The target is orotate phosphoribosyltransferase from Aspergillus.

Target sequence: MSLSSAEKKRLRDRRAQQTLRTKKQQYTAQLEDKVAHCERYHDDSGTQHLLQVIEGLQRENQLLRNRQEGLKTLITSSLRRPLRDPERLAFGWLGYHYSKWLFNPTPETFAKLPTFMHPVEEQLRIPHPASLDMLIWPEIRVTLIREWEVYSRQRDDLFGFLACCLKVRWPWGESILERDERNELVIKKRFHEMIMCKEGWGITREFVGVWPDVVRGVDVGEVLMEIG

Starting binder sequence: MNKVNKKKLKKIFDVSDLRFFYKFFPEFILLIFFSANGDDDSEKLFLEAFEIKRKNGPSSVRKIIKKLAKKGDFHEEFLKKIS

Modelled complex:
């Protein structure tokens, strides 16, 4: 019996196709068997526990996705609205006076601190990074200090959001510095008064949306600031 | 007061804090070094450094910090950690 080279090739190709079909049939049968096994046992308490775990994981995944979208929004906002001079001056001024008091705690250095920056008990009792002491609202400081082991893994993201989302209630384009009669640079009196009271500060909606647990101790309606 | 203030500052602010300040508030880093040199008018120096930043942008302040590090006014190793 003599087969041509073309006939031998067709036979090899047919056998290869059959082998592939057999492997697909075996894999399909394995999957169908696994499904049938799950269906026979899906009404037990173990199945209900797994469904609860899946729902929990889905909620956590959605929270993480919301945080990712908030971060993308913050990055876009930062490219469009760089950190303003009023916030830079205010953070530097308050942080400077707080640092002076830490280095040299006297009645004179303490007197430079606005009331909202006076340390609360948690700042004295619980170990934490000193930068948390510079946050405007004592309630936010306390939350972060008490739960720092939770937030420390996200420190760069959290501080990035704070830098971009904490705002002074100061009009766009209005000056913050002036020269006195001796031509020396001074902080404008109205600006100084604004930054030295808690009500002169606000938080943007982006921060509250991404970090709702951080702000749970404040009245969000009072601290929320619109994007101008 | 100068070297002692720098040592106290490193004890108070960890590297992550200083890295954050260098990135977002480099004028605060300058203020620390003005204070560490024993200048009693550090509030005035802060405002003047801030005005330089406003005039020339925040990168101008970082350039000043790098120049001070080369002159030995900052620890170069310190700047590598916070950059």

All structures and outcomes here are computed rather than measured, so real binding may differ.

## Mutant 1

What happens when I12N+S16R+F28Q makes two hydrophobic binder positions polar and adds an arginine to helix 2?

Prediction: The mutant ranks about level with the starting design, which remains the parent for the next edits. Gln28 gives up the ring's packing against target Gly95 and Tyr96. Asn12 loses target Phe103 but forms a backbone hydrogen bond with Ala130, while Arg16 gains a salt bridge to target Asp156. Gains and losses may cancel.

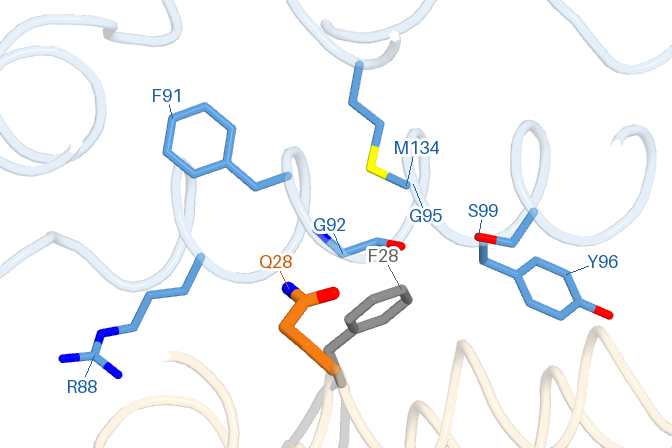
F28Q, with the old side chain in gray, the new one in orange and target residues, including Phe91, Gly95 and Tyr96, in blue. The close-ups each come from a single predicted structure, whose polar contacts are dashed; the description keeps to bonds found in a majority of the models.

## Mutant 2

How does the binder fare when L47A shortens a side chain in helix 4?

Prediction: Its rank is essentially unchanged, and the parent stays. Leu47 lies against target Trp93, Leu185, Val186 and Ile187, whereas alanine reaches only Leu185. New hydrogen bonds from binder Lys8 and Ser35 to the target backbone may offset the lost packing.

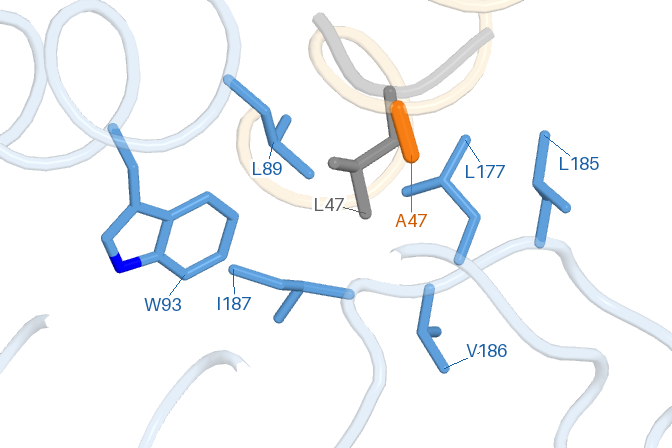
L47A beside target Trp93, Leu185, Val186 and Ile187.

## Mutant 3

What does S16R do on its own?

Prediction: It ranks better and becomes the parent. Like serine, Arg16 rests against target Arg155, but its long, positive side chain also forms a salt bridge with Asp156. That pairing probably outweighs the repulsion between the two arginines. Binder Phe21 and Ser35 also pick up contacts with target Phe91 and Phe103, respectively.

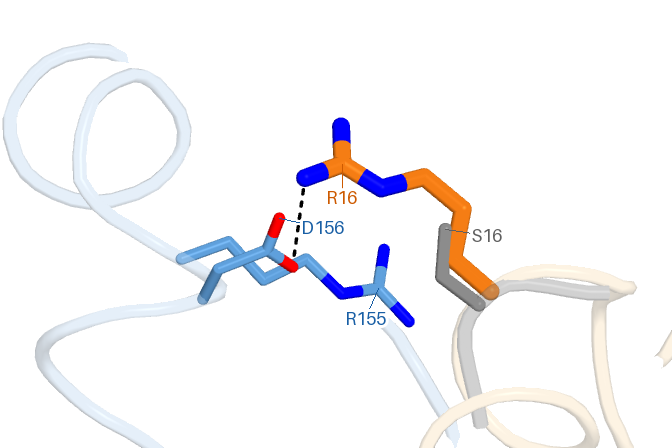
S16R with target Arg155 and Asp156.

## Mutant 4

What comes of L31F, which puts an aromatic ring into binder helix 3?

Prediction: Mutant and parent rank about the same, so the edit is set aside. Phe31 keeps the contact with target Tyr96 and adds Gly92. Elsewhere, binder Asp17 loses its hydrogen bond to the backbone of target Ser131, which may balance the extra packing.

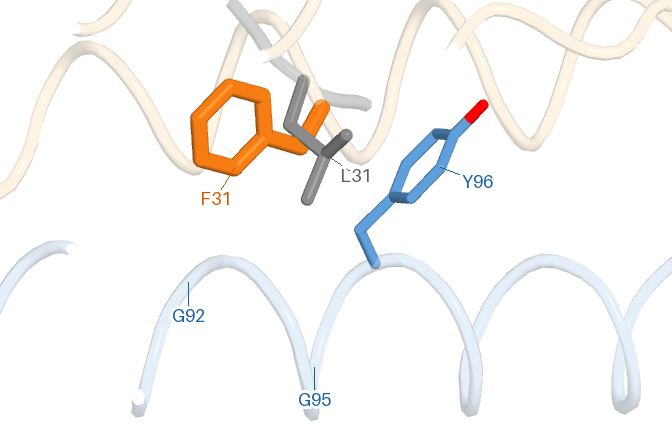
L31F near target Gly92, Gly95 and Tyr96.

## Mutant 5

Where does the binder rank with F20L+A36I+K44I, one edit each in helices 2, 3 and 4?

Prediction: Far worse than the parent, which is kept. In the parent, Phe20 sits against target Phe159 and Ala163, Ala36 grazes target Phe103, and Lys44 pairs with target Glu184. The mutant cannot be placed reliably on the target. A lost ring, crowding and a lost charge are all possible causes, and this combination cannot separate them.

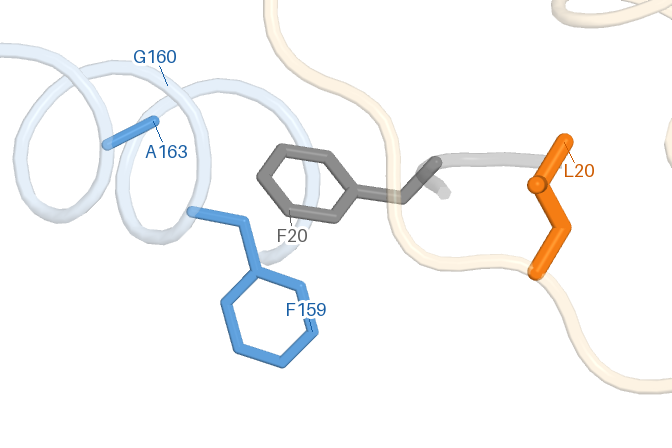
F20L, with the mutant overlaid on the parent's pose, near target Phe159, Gly160 and Ala163.

## Mutant 6

What follows when I12Q+R16H+E27K alters polarity and charge across the binder's first three helices?

Prediction: The combination ranks worse and is dropped. Gln12 leaves target Leu102 and Phe103 and only brushes Ala130. His16 loses the salt bridge to target Asp156. Lys27, now positive, loses the one to target Arg88, and the binder shifts position. Each edit removes an interaction, so any of them could contribute.

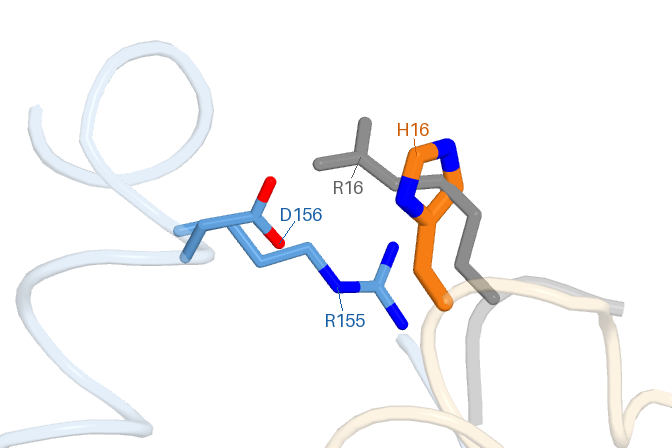
R16H with target Arg155 and Asp156.

## Mutant 7

How does F28K, a lysine for a phenylalanine in binder helix 3, compare with the parent?

Prediction: It ranks far worse, and Phe28 stays. The parent's ring lies against target Gly95 and Met134, while the mutant has no dependable bound arrangement. Burying a charge on this nonpolar surface is probably costly. That would fit mutant 1, where uncharged glutamine is tolerated here, though alongside other edits.

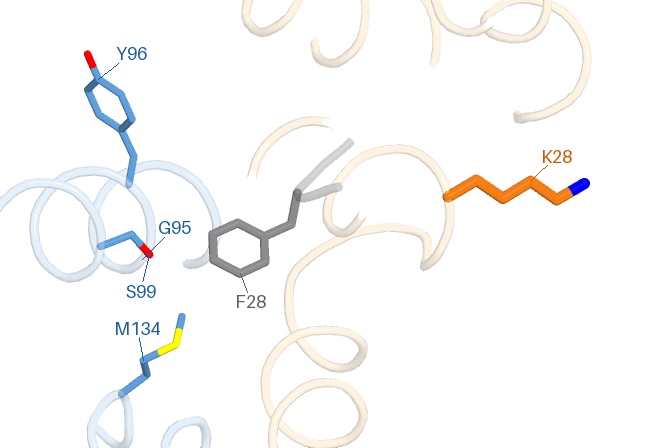
F28K, superimposed on the parent's pose, with target Gly95, Tyr96, Ser99 and Met134.

## Mutant 8

What is the effect of F20Y, which adds a hydroxyl to a ring in binder helix 2?

Prediction: Tyrosine ranks worse and is not kept. Phe20 contacts target Phe159 and Ala163, but Tyr20 finds no lasting partner, and its binder neighbours Asp17 and Phe21 lose contacts too. The hydroxyl may be too polar or too bulky for this hydrophobic patch.

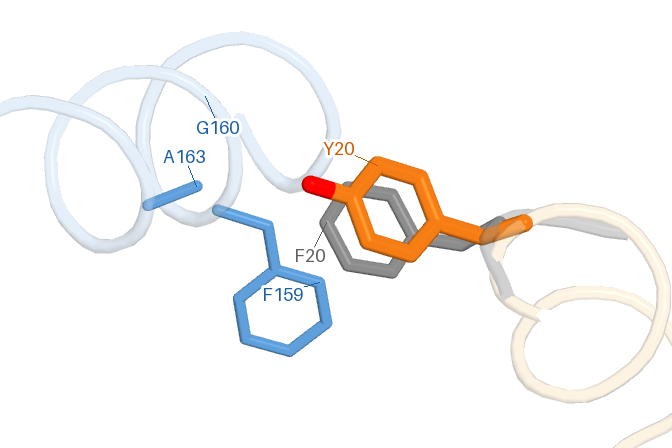
F20Y near target Phe159, Gly160 and Ala163.

## Mutant 9

What if F50M trades a ring in binder helix 4 for a flexible side chain?

Prediction: The rank hardly moves, and the parent is retained. Phe50 spans target Asp85, Arg88, Leu89, Ile176 and Leu177, while Met50 holds only Asp85 and Leu89. Methionine's hydrophobic character may be enough here, although the contacts alone do not explain the tie.

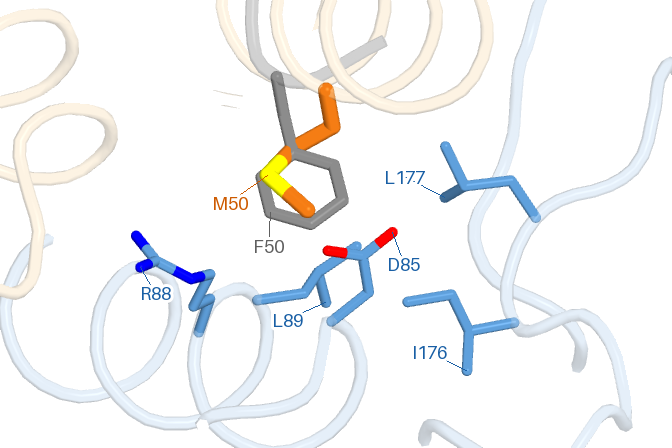
F50M among target Asp85, Arg88, Leu89, Ile176 and Leu177.

## Mutant 10

How does the design respond when E27M makes an acidic position in binder helix 3 nonpolar?

Prediction: It ranks worse, so Glu27 remains. The salt bridge to target Arg88 disappears, and methionine makes no stable contact in return. The binder shifts, with its Phe25 leaving target Leu83 and Phe91. Mutant 6 also shifts, suggesting that this charge pair helps position the binder.

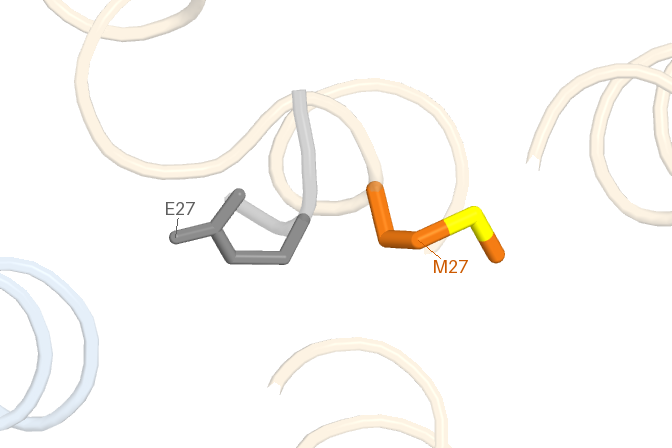
E27M, with the parent overlaid on the new pose and no target residue near enough to draw.

## Mutant 11

What does F50E, a negative charge in binder helix 4, bring?

Prediction: The mutant ranks far worse and is discarded. No trustworthy placement emerges, so any explanation rests on the parent, where Phe50 meets target Leu89, Ile176 and Leu177. Unlike methionine, glutamate would put a charge among these hydrophobic residues and near acidic Asp85, a cost that nearby target Arg88 apparently cannot offset.

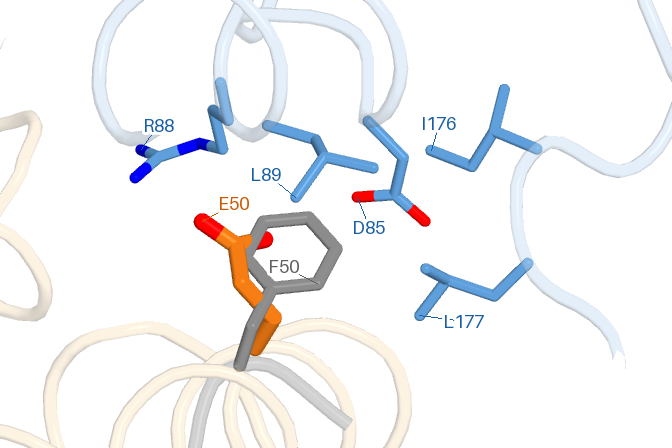
F50E, overlaid on the parent's pose, among target Asp85, Arg88, Leu89, Ile176 and Leu177.

## Mutant 12

What happens when K53Q takes a positive charge out of binder helix 4?

Prediction: This mutant ranks better and becomes the parent, now carrying S16R+K53Q. Lys53 sits close to the similarly charged target Arg88, whereas Gln53 lies against that arginine and hydrogen bonds to it. Replacing repulsion with a polar contact likely explains the gain, despite some lost packing at binder Phe20, Phe21 and Ser35.

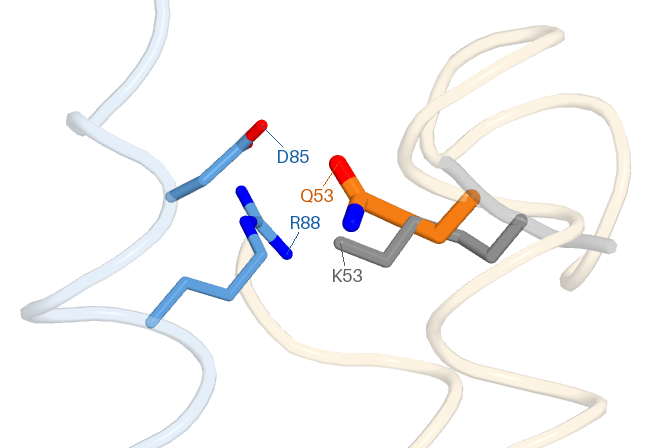
K53Q with target Asp85 and Arg88.

## Mutant 13

How does F50M+I64L+K81L fare, joining the methionine to edits in binder helices 5 and 6?

Prediction: Together they rank worse, and the parent stands. Met50 again loses target Ile176 and Leu177, and binder Leu47 comes away from target Trp93. Binder positions 64 and 81 make no consistent target contact before or after. Since F50M alone is neutral in the earlier parent, the other edits may act indirectly, or methionine may be less suitable alongside Gln53.

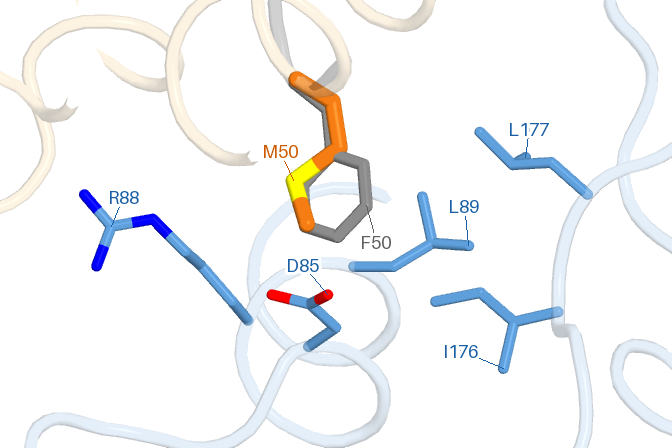
F50M beside target Asp85, Arg88, Leu89, Ile176 and Leu177.

## Mutant 14

What results from I12K+R16K+Q53S, which gives the binder two lysines and a serine?

Prediction: The mutant roughly ties with the parent and is not carried forward. Lys12 loses target Leu102 and Phe103, and Lys16 lacks the salt bridge to target Asp156. Ser53 preserves the hydrogen bond to target Arg88, and binder Phe21 gains target Met134. The contacts do not fully explain why the losses cost so little.

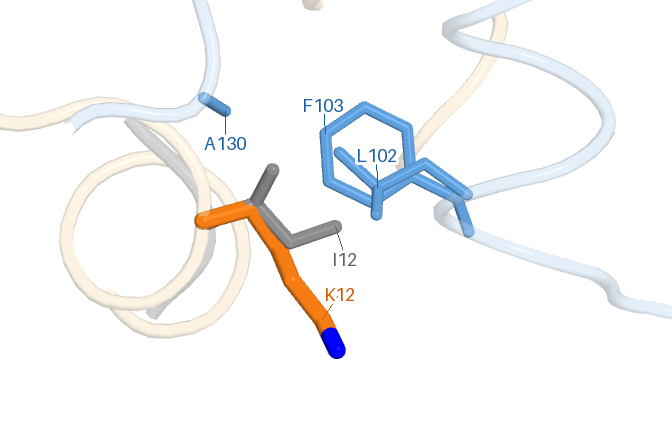
I12K near target Leu102, Phe103 and Ala130.

## Mutant 15

What if L31F+S35A+L47F adds two rings and removes a hydroxyl in binder helices 3 and 4?

Prediction: It ranks far better, and all three edits are kept. Phe47 retains target Trp93, Leu185, Val186 and Ile187 and also reaches Leu177, probably filling this hydrophobic site more fully. Ala35 settles against target Tyr96, Ser99 and Lys100, a surface that serine only skims. Phe31 moves from target Tyr96 to Gly92, and binder Phe28 and Phe46 gain packing too. L31F alone is neutral in an earlier parent, so the gain may come from the other edits or from the combination.

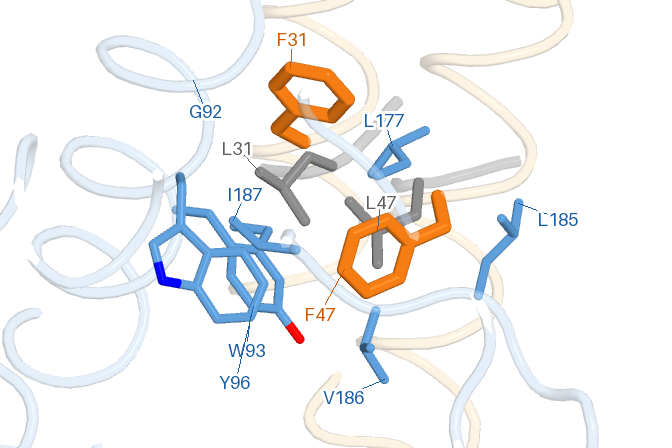
L47F and L31F with target residues including Gly92, Trp93, Tyr96, Leu177 and Leu185.

## What the target wants

The best design is mutant 15, which carries S16R+L31F+S35A+L47F+K53Q and ranks far better than the start.

Final binder sequence: MNKVNKKKLKKIFDVRDLRFFYKFFPEFILFIFFAANGDDDSEKLFFEAFEIQRKNGPSSVRKIIKKLAKKGDFHEEFLKKIS

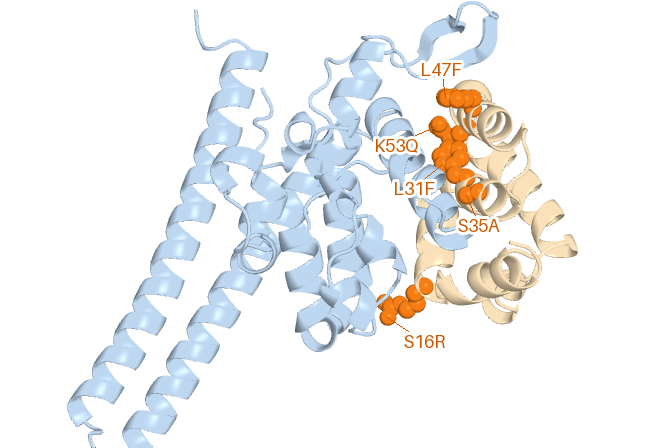
The final complex, with the target in pale blue, the binder in pale orange and side chains that differ from the start as orange spheres.

The predictions favor an aromatic core on the binder. Phe28, Phe31 and Phe46 cover the target helix around Gly92, while Phe47 and Phe50 reach the hydrophobic surface around target Leu177. Binder Phe20 meets target Phe159. Phenylalanines at binder positions 31 and 47 and a small alanine at 35 are favored as a set.

Around this core, the predictions favor complementary polar groups: binder Arg16 for target Asp156, and acidic Glu27 with neutral Gln53 for target Arg88. Binder Asp14 and Asp17 pair with target Arg155, though no edit tests them.

The clearest thing to avoid is a charge in the core, as with lysine at binder position 28 or glutamate at 50. Tyrosine at 20 and loss of the acid at 27 are also disfavored. Position 12 looks more forgiving, although it is only ever changed alongside other edits.